User: How does a nanobody grip a surface crowded with acidic side chains, with arginines scattered among them? That is the problem posed by this site on a putative transcriptional regulator from Micromonosporaceae.

Target sequence: MYVSARTDYAVRAMLAITADHPHLVKAAALAAAQDIPLSFLQGILLDLRRAGLLHSHRGVDGGYSLARPAEDITIGDVVRAVGGALTTVRGLPTTTTTYHGVATGLKDVWLDVEQAIENVVDHRTLAEITVSQIPTI

Starting nanobody: QVQLQESGGGLVQPGGSLRLSCAASGFFSNIRRLRWYRQAPGEEREFVAFIIAKDGGTNYADSVKGRFTISRDNGKNTLYLQMNSLKPEDTAVYFCVATTKSNEESWGQGTQVTVSS

Backbone model:
């Protein structure tokens, strides 16, 4: 799995929005707080909204909020929303790869790698990541 | 498209138990995650629990943790919600929800659960 800047920024944006719940979060404030270029962040927020992970609210008092409870959003949901597949082989989803001859067993190796990634990212919710921080007194 | 049908709702006394079932038909192998949601009259839909189709990993809303258990059968065609120590605030229509590997959602029609003396 390759965690691109786009994917890393998407997860950090979702965590920041989760942490500010129930307050709406403006894109400019989020960009400043997370040190993310604003124009890049706006493209990310659009993909997250289209995937059903965010609501956008227009107007001066507008911003972004979670479209689902943080307990029902996993890291895997966010990665797929901005990157599509969790793993790719030569730019294609692992499930669509084909191998011939002596290499026919290689697909199962890549599927096992994908499963190992899923066991991590689909078991971690935004809620538990924001709650699991050790509080500073 | 996945078709979902809930059953097992009804009237129960506080402290009682119910087991909800959700029969799934269609492309069941295309499901990434199965969920229970609930909606009380005049309220928004509330997350209850999910189970990851592939490995059985679960998560629960804080309001039901320790009282409710989400599960599925070994054939993985039926989703369950075991509800114990029921309270009047658990009164709602309970929905089974499937999320496909393409992030499409399918909702069941819901089953009524009423917790009342």
């Amino acid at each position: 799995m390759y965690v691109s800047a786009r994917t890393d920024y998407a997860v950090r944006a979702m965590l920041a929005i989760t942490a500010d719940h129930p307050h709406l979060v403006k894109a400019a404030a989020l960009a400043a707080a997370q040190d993310i270029p604003l124009s890049f962040l706006q493209g990310i927020l659009l993909d997250l909204r289209r995937a059903g992970l965010l609501h956008s609210h227009r107007g001066v008092d507008g911003g972004y909020s979670l479209a689902r409870p943080a307990e029902d959003i996993t890291i895997g949901d966010v990665v797929r929303a901005v990157g599509g597949a969790l793993t790719t082989v030569r730019g294609l989803p692992t499930t669509t790869t084909t191998y011939h001859g002596v290499a026919t067993g290689l697909k199962d190796v890549w599927l096992d790698v994908e499963q190992a990634i899923e066991n991590v990212v689909d078991h971690r919710t935004l809620a538990e990541i924001t709650v699991s921080q050790i509080p500073t007194i | 498209q996945v078709q979902l049908q809930e059953s097992g709702g009804g009237l129960v006394q506080p402290g009682g138990s119910l087991r909800l079932s959700c029969a799934a038909s269609g492309f069941f192998s295309n499901i990434r995650r199965l969920r229970w949601y609930r909606q009380a009259p005049g309220e928004e839909r509330e997350f209850v629990a999910f189970i990851i189709a592939k490995d059985g990993g679960t998560n629960y809303a804080d309001s039901v943790k320790g009282r409710f258990t989400i599960s599925r059968d070994n054939g993985k065609n039926t989703l369950y919600l075991q509800m114990n120590s029921l309270k009047p605030e658990d009164t709602a229509v309970y929905f089974c929800v499937a999320t496909t590997k393409s992030n499409e959602e399918s909702w069941g029609q819901g089953t009524q659960v009423t917790v009342s003396s």

Model: It has to balance charges, since a side chain drawn to a carboxylate may also be repelled by a nearby arginine. The target presents Glu71, Asp72, Asp77, Glu118 and Asp122 alongside Arg68 and Arg80, and the binder meets them with both its CDR loops and its framework. All structures and binding outcomes here are computed, not measured.

Numbering runs sequentially along each chain, without an antibody scheme. Each round tests a mutation against the parent, the best design so far.

User: Does F50N improve complementarity with the target?

Model: No, predicted binding worsens greatly. The binder's Phe50, in CDR2, rests against the target's Asp72, Thr74 and Thr125. With asparagine, no reliable binding arrangement emerges. A small amide probably cannot replace the ring's broad surface, even among polar neighbours.

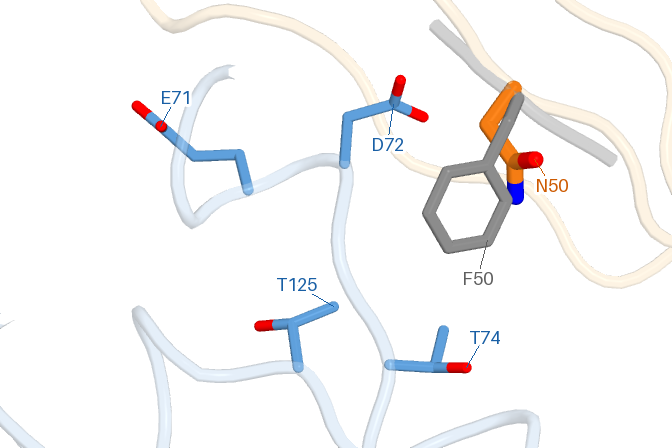
F50N near target Glu71, Asp72, Thr74 and Thr125, with the old side chain gray, the new one orange and target residues blue. Only one of the repeated predictions is pictured each time, with dashes for its possible hydrogen bonds; only those that persist from model to model count as bonds in the text.

User: Describe the binding consequence of R33H or two.

Model: Steep decline, as predicted. The binder's Arg33, in CDR1, forms salt bridges with the target's Asp72 and Asp77, despite lying near its Arg68. Histidine is shorter and mostly neutral, which may explain why the variant finds no dependable placement.

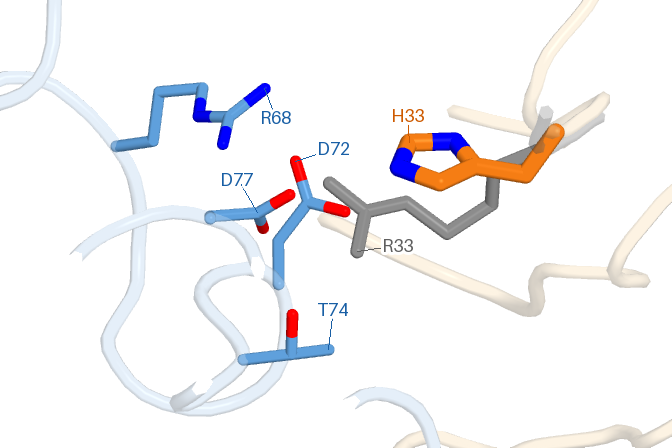
R33H with target Arg68, Asp72, Thr74 and Asp77.

User: What happens to binding if we go with R35H?

Model: It is predicted to improve greatly. The binder's Arg35, also in CDR1, pairs with the target's Asp72 but sits close to the target's positive Arg68. Histidine hydrogen-bonds to Asp72 instead, probably keeping a useful contact while shedding the repulsion.

Elsewhere, the binder's Arg33 gains a hydrogen bond to the Asp72 backbone, and its Asp62 no longer lies near the target's like-charged Glu71. The R35H design becomes the parent.

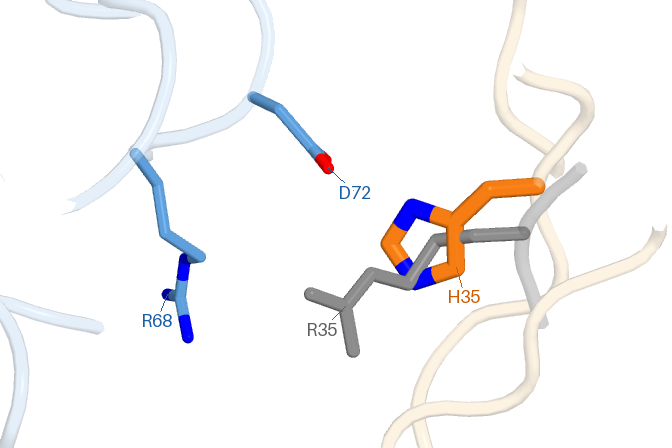
R35H with target Arg68 and Asp72.

User: Evaluate R33Q against this parent.

Model: It is expected to underperform by a wide margin. Glutamine can donate hydrogen bonds, but it cannot reproduce Arg33's salt bridges to the target's Asp72 and Asp77, and the modelled complex becomes uncertain. Polarity alone seems insufficient here.

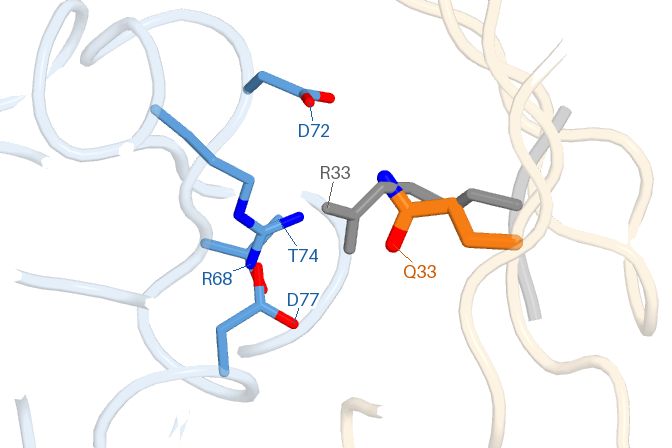
R33Q with target Arg68, Asp72, Thr74 and Asp77.

User: Would F50R likely compromise the binder's hold?

Model: Yes, the prediction has it severely compromised. In this parent, Phe50 lies against the target's Asp72 and Thr125. Arginine might seem a natural partner for the aspartate, yet no trustworthy arrangement results. The position appears to need the ring's shape more than a charge.

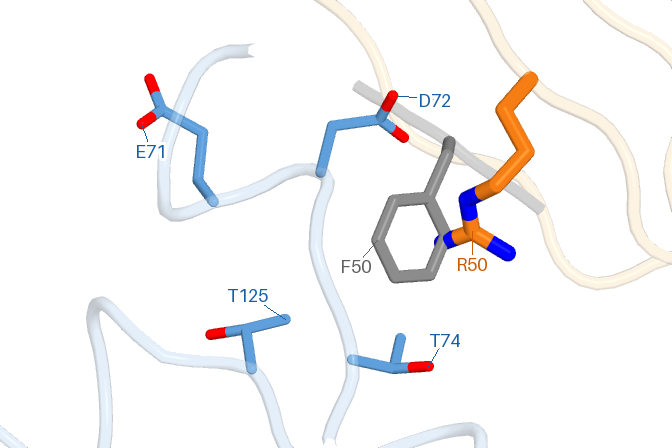
F50R with target Glu71, Asp72, Thr74 and Thr125.

User: True or false: R33K would outperform the parent.

Model: False, it is predicted to underperform. Lysine keeps the salt bridges to the target's Asp72 and Asp77, the backbone hydrogen bond and the proximity to Arg68. The binder's Arg32 gains a salt bridge to Asp77, while its Ile52 loses touch with the target's His123.

Positive charge seems to preserve the arrangement, but arginine's broad guanidinium group may fit it better.

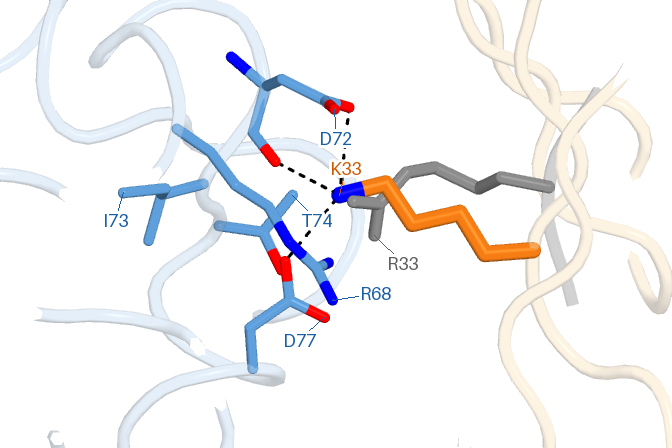
R33K with target Arg68, Asp72, Ile73, Thr74 and Asp77.

User: Does K54R improve complementarity at the interface?

Model: No, computed binding is essentially unchanged. The binder's Lys54, in CDR2, leans on and hydrogen-bonds to the target's Gln115 and forms a salt bridge with Glu118. Arginine keeps that bridge, rests on Glu118 and moves the hydrogen bond to the target's Asn119. The trade looks even, and Lys54 stays.

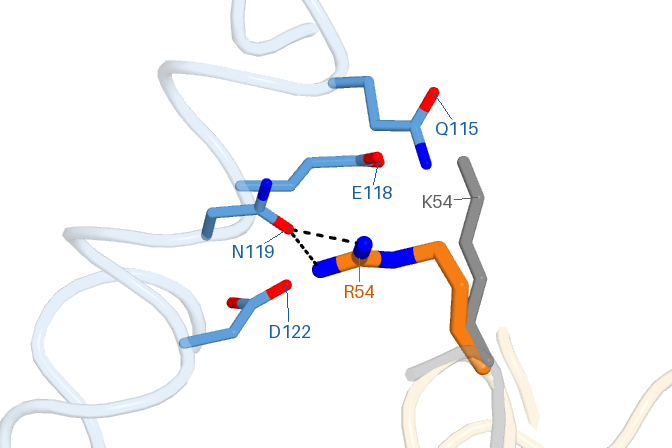
K54R with target Gln115, Glu118, Asn119 and Asp122.

User: What is the consequence of I52L?

Model: Decline, by prediction. The binder's Ile52, in CDR2, sits against the target's Asp122 and His123, and leucine touches the same residues, so the contacts don't explain the loss. Isoleucine branches nearer the backbone, which might support the local shape better.

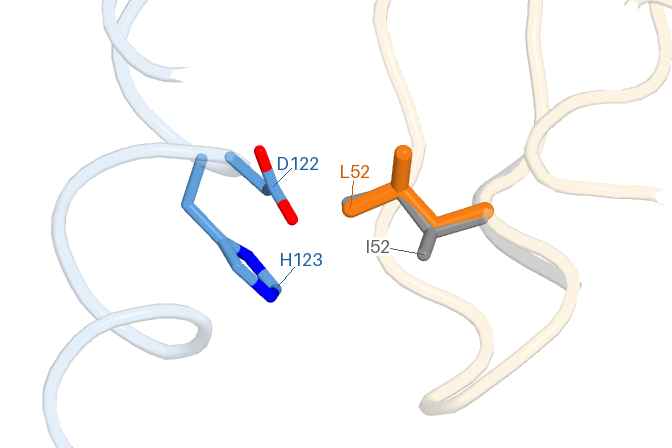
I52L with target Asp122 and His123.

User: What happens to binding with R33L?

Model: It gets much weaker in the prediction, with no credible docking position. Leucine offers neither charge nor a side-chain hydrogen bond to the target's Asp72 and Asp77, so it would probably leave those carboxylates facing hydrocarbon.

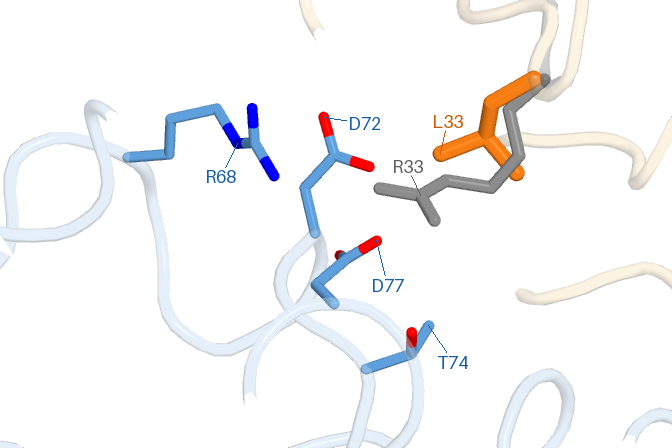
R33L, laid onto the parent's pose, with target Arg68, Asp72, Thr74 and Asp77.

User: How does K54D compare with the parent?

Model: It is expected to underperform. Lysine's contacts with the target's Gln115 and Glu118 vanish, the aspartate finds no lasting partner, and the binder sits differently on the target. Since lysine and arginine fare alike, the likely cause is swapping a long positive side chain for a short negative one near Glu118.

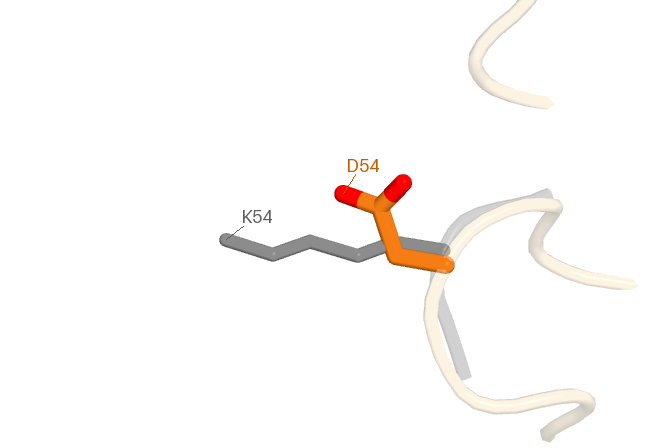
K54D, with the parent laid onto the new pose and no target residue close enough to draw.

User: Would F50M likely compromise the hold on the target?

Model: Yes, the modelled hold suffers badly, and the binder's placement becomes unreliable. Methionine is hydrophobic but flexible, without the flat face that Phe50 sets against the target's Asp72 and Thr125. Hydrophobicity alone apparently isn't enough.

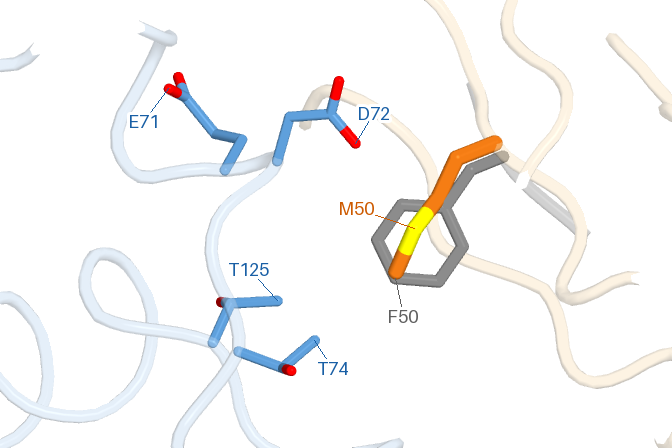
F50M with target Glu71, Asp72, Thr74 and Thr125.

User: True or false: N59G would outperform the parent.

Model: False, it is predicted to fall far behind. The binder's Asn59, in CDR2, hydrogen-bonds to the backbone of the target's Glu71. Glycine makes no persistent contact, and the binder's Phe50 also comes away from the target's Asp72. The asparagine may therefore both anchor the target's loop and help seat the ring.

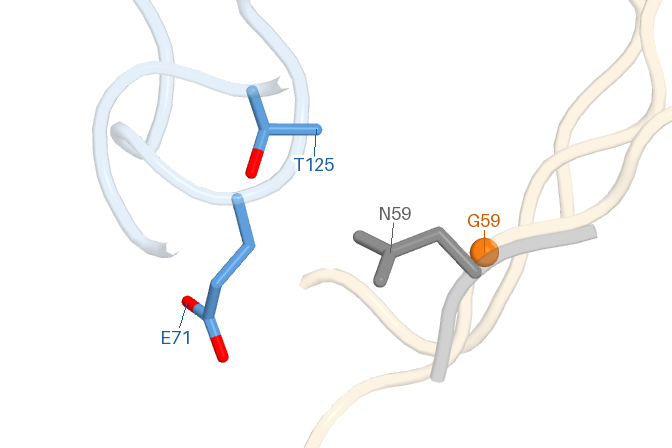
N59G with target Glu71 and Thr125.

User: Does F50W improve complementarity?

Model: No, predicted binding worsens sharply. Tryptophan keeps phenylalanine's contacts with the target's Asp72 and Thr125 and adds a hydrogen bond to the Glu71 backbone, so the contacts alone don't account for this. The larger double ring may be an awkward fit.

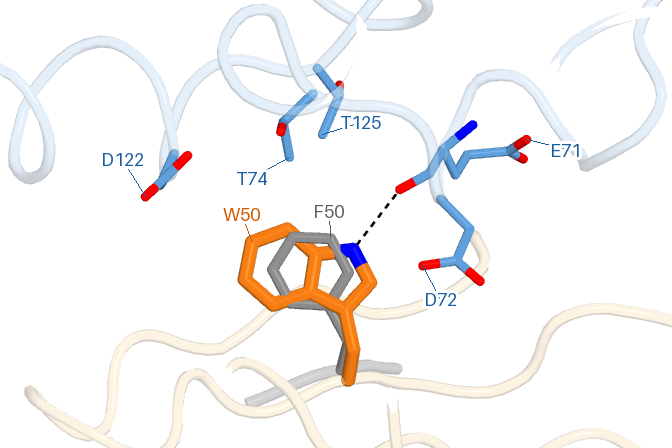
F50W with target Glu71, Asp72, Thr74, Asp122 and Thr125.

User: Give the consequence of R32N.

Model: Improvement, as computed. The binder's Arg32, in CDR1, presses against the target's Arg80, bringing positive charges together. Asparagine only grazes the target's Asp77, Arg80 and Asp122.

Meanwhile, the binder's Lys101, in CDR3, comes to lie against Arg80 and forms a salt bridge with the target's Glu118. A positive charge is thus still near Arg80, but it now has an acidic partner, which may explain the gain. R32N+R35H becomes the parent.

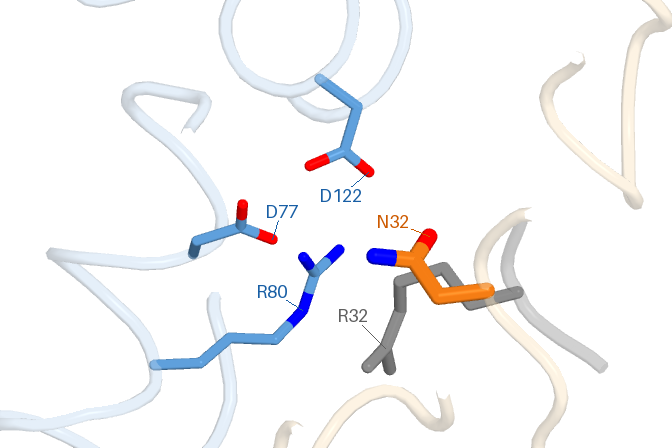
R32N with target Asp77, Arg80 and Asp122.

User: What happens if we go with R33I?

Model: Predicted binding gets far weaker, and no convincing complex forms. Like leucine, isoleucine cannot replace Arg33's salt bridges to the target's Asp72 and Asp77. Different branching evidently does not make up for the missing charge.

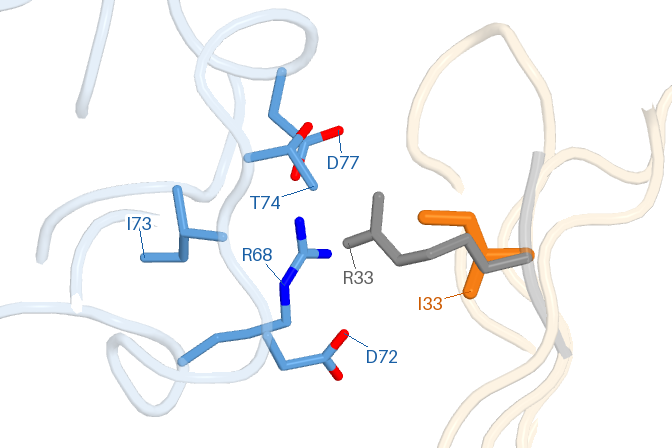
R33I, laid onto the parent's pose, with target Arg68, Asp72, Ile73, Thr74 and Asp77.

User: Evaluate N32D against the parent.

Model: It is expected to do far worse, with no settled position on the target. Aspartate is about the size of Asn32 and could in principle pair with the target's Arg80, but the target's Asp77 and Asp122 are also close. Repulsion from them plausibly dominates, making neutral asparagine a better choice than either charge tried.

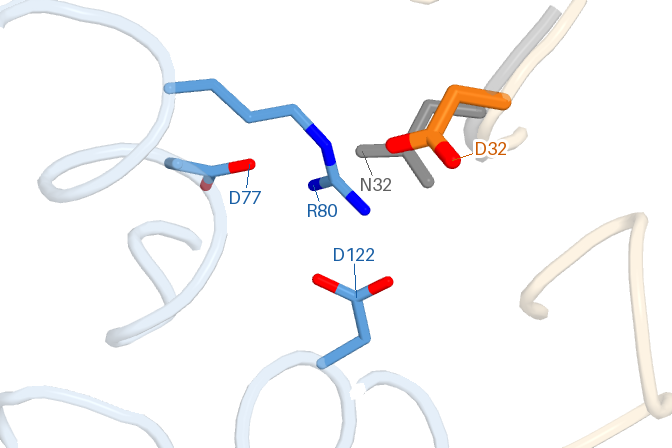
N32D, laid onto the parent's pose, with target Asp77, Arg80 and Asp122.

User: Would F50Y likely compromise the binder's hold?

Model: Unlikely; the predicted hold stays about the same. Tyrosine lies against the target's Asp72 and Thr125 as phenylalanine does, and the binder's Asn103 gains contact with the target's Leu53. A six-membered aromatic ring seems to be what fits, with or without a hydroxyl. The parent keeps Phe50.

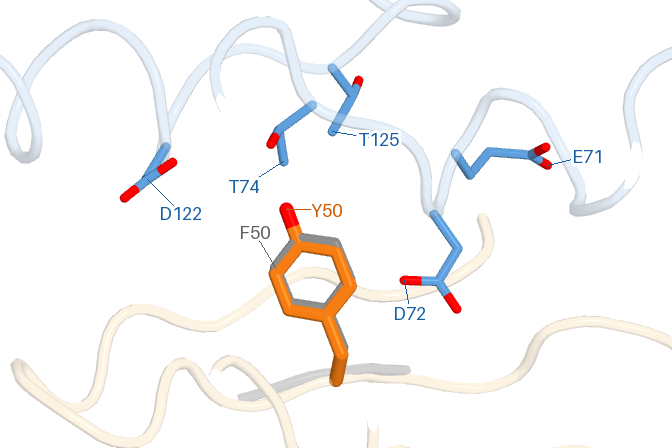
F50Y with target Glu71, Asp72, Thr74, Asp122 and Thr125.

User: True or false: R33H would outperform the current parent.

Model: False, it is predicted to underperform heavily, as it does in the starting design. Without Arg33's salt bridges to the target's Asp72 and Asp77, the binder again has no dependable placement. The mutations at positions 32 and 35 do not appear to relieve the need for this charge.

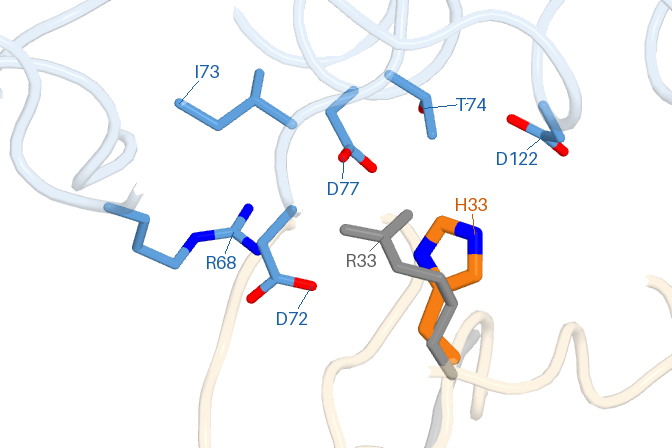
R33H with target Arg68, Asp72, Ile73, Thr74, Asp77 and Asp122.

User: Which design comes out best overall?

Model: R32N+R35H, which has a confidently modelled interface and is predicted to bind far better than the start. Each mutation removes a binder arginine that lies near a target arginine.

Final nanobody: QVQLQESGGGLVQPGGSLRLSCAASGFFSNINRLHWYRQAPGEEREFVAFIIAKDGGTNYADSVKGRFTISRDNGKNTLYLQMNSLKPEDTAVYFCVATTKSNEESWGQGTQVTVSS

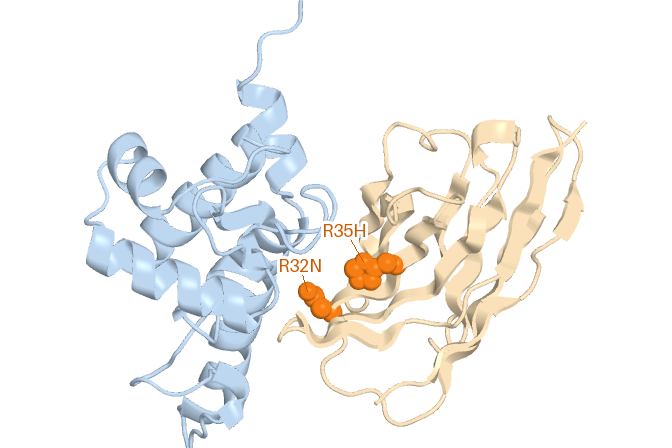
The whole final complex, with the target pale blue, the binder pale orange and the side chains changed by R32N+R35H as orange spheres.

User: What does this target want from a binder?

Model: The predictions favor a close fit around the target's Asp72. On the binder, that means arginine at 33 to bridge Asp72 and Asp77, with lysine a poorer substitute; histidine at 35 for a hydrogen bond; phenylalanine or tyrosine at 50; and asparagine at 59 to reach the Glu71 backbone.

Along the target's helix from Gln115 to His123, they favor isoleucine at binder position 52 and lysine or arginine at 54. Position 32, facing mixed charges, does best with neutral asparagine. The binder's Tyr37, Phe47, Asp55, Lys101, Asn103 and Glu105 also make contacts, but no round tests them.

The predictions argue against removing the charge at 33, putting tryptophan or a nonaromatic residue at 50, leucine at 52, glycine at 59, or aspartate at 32 or 54. Acidic as the site is, they favor positive charge only in selected places, and not at 32 or 35, beside the target's own arginines.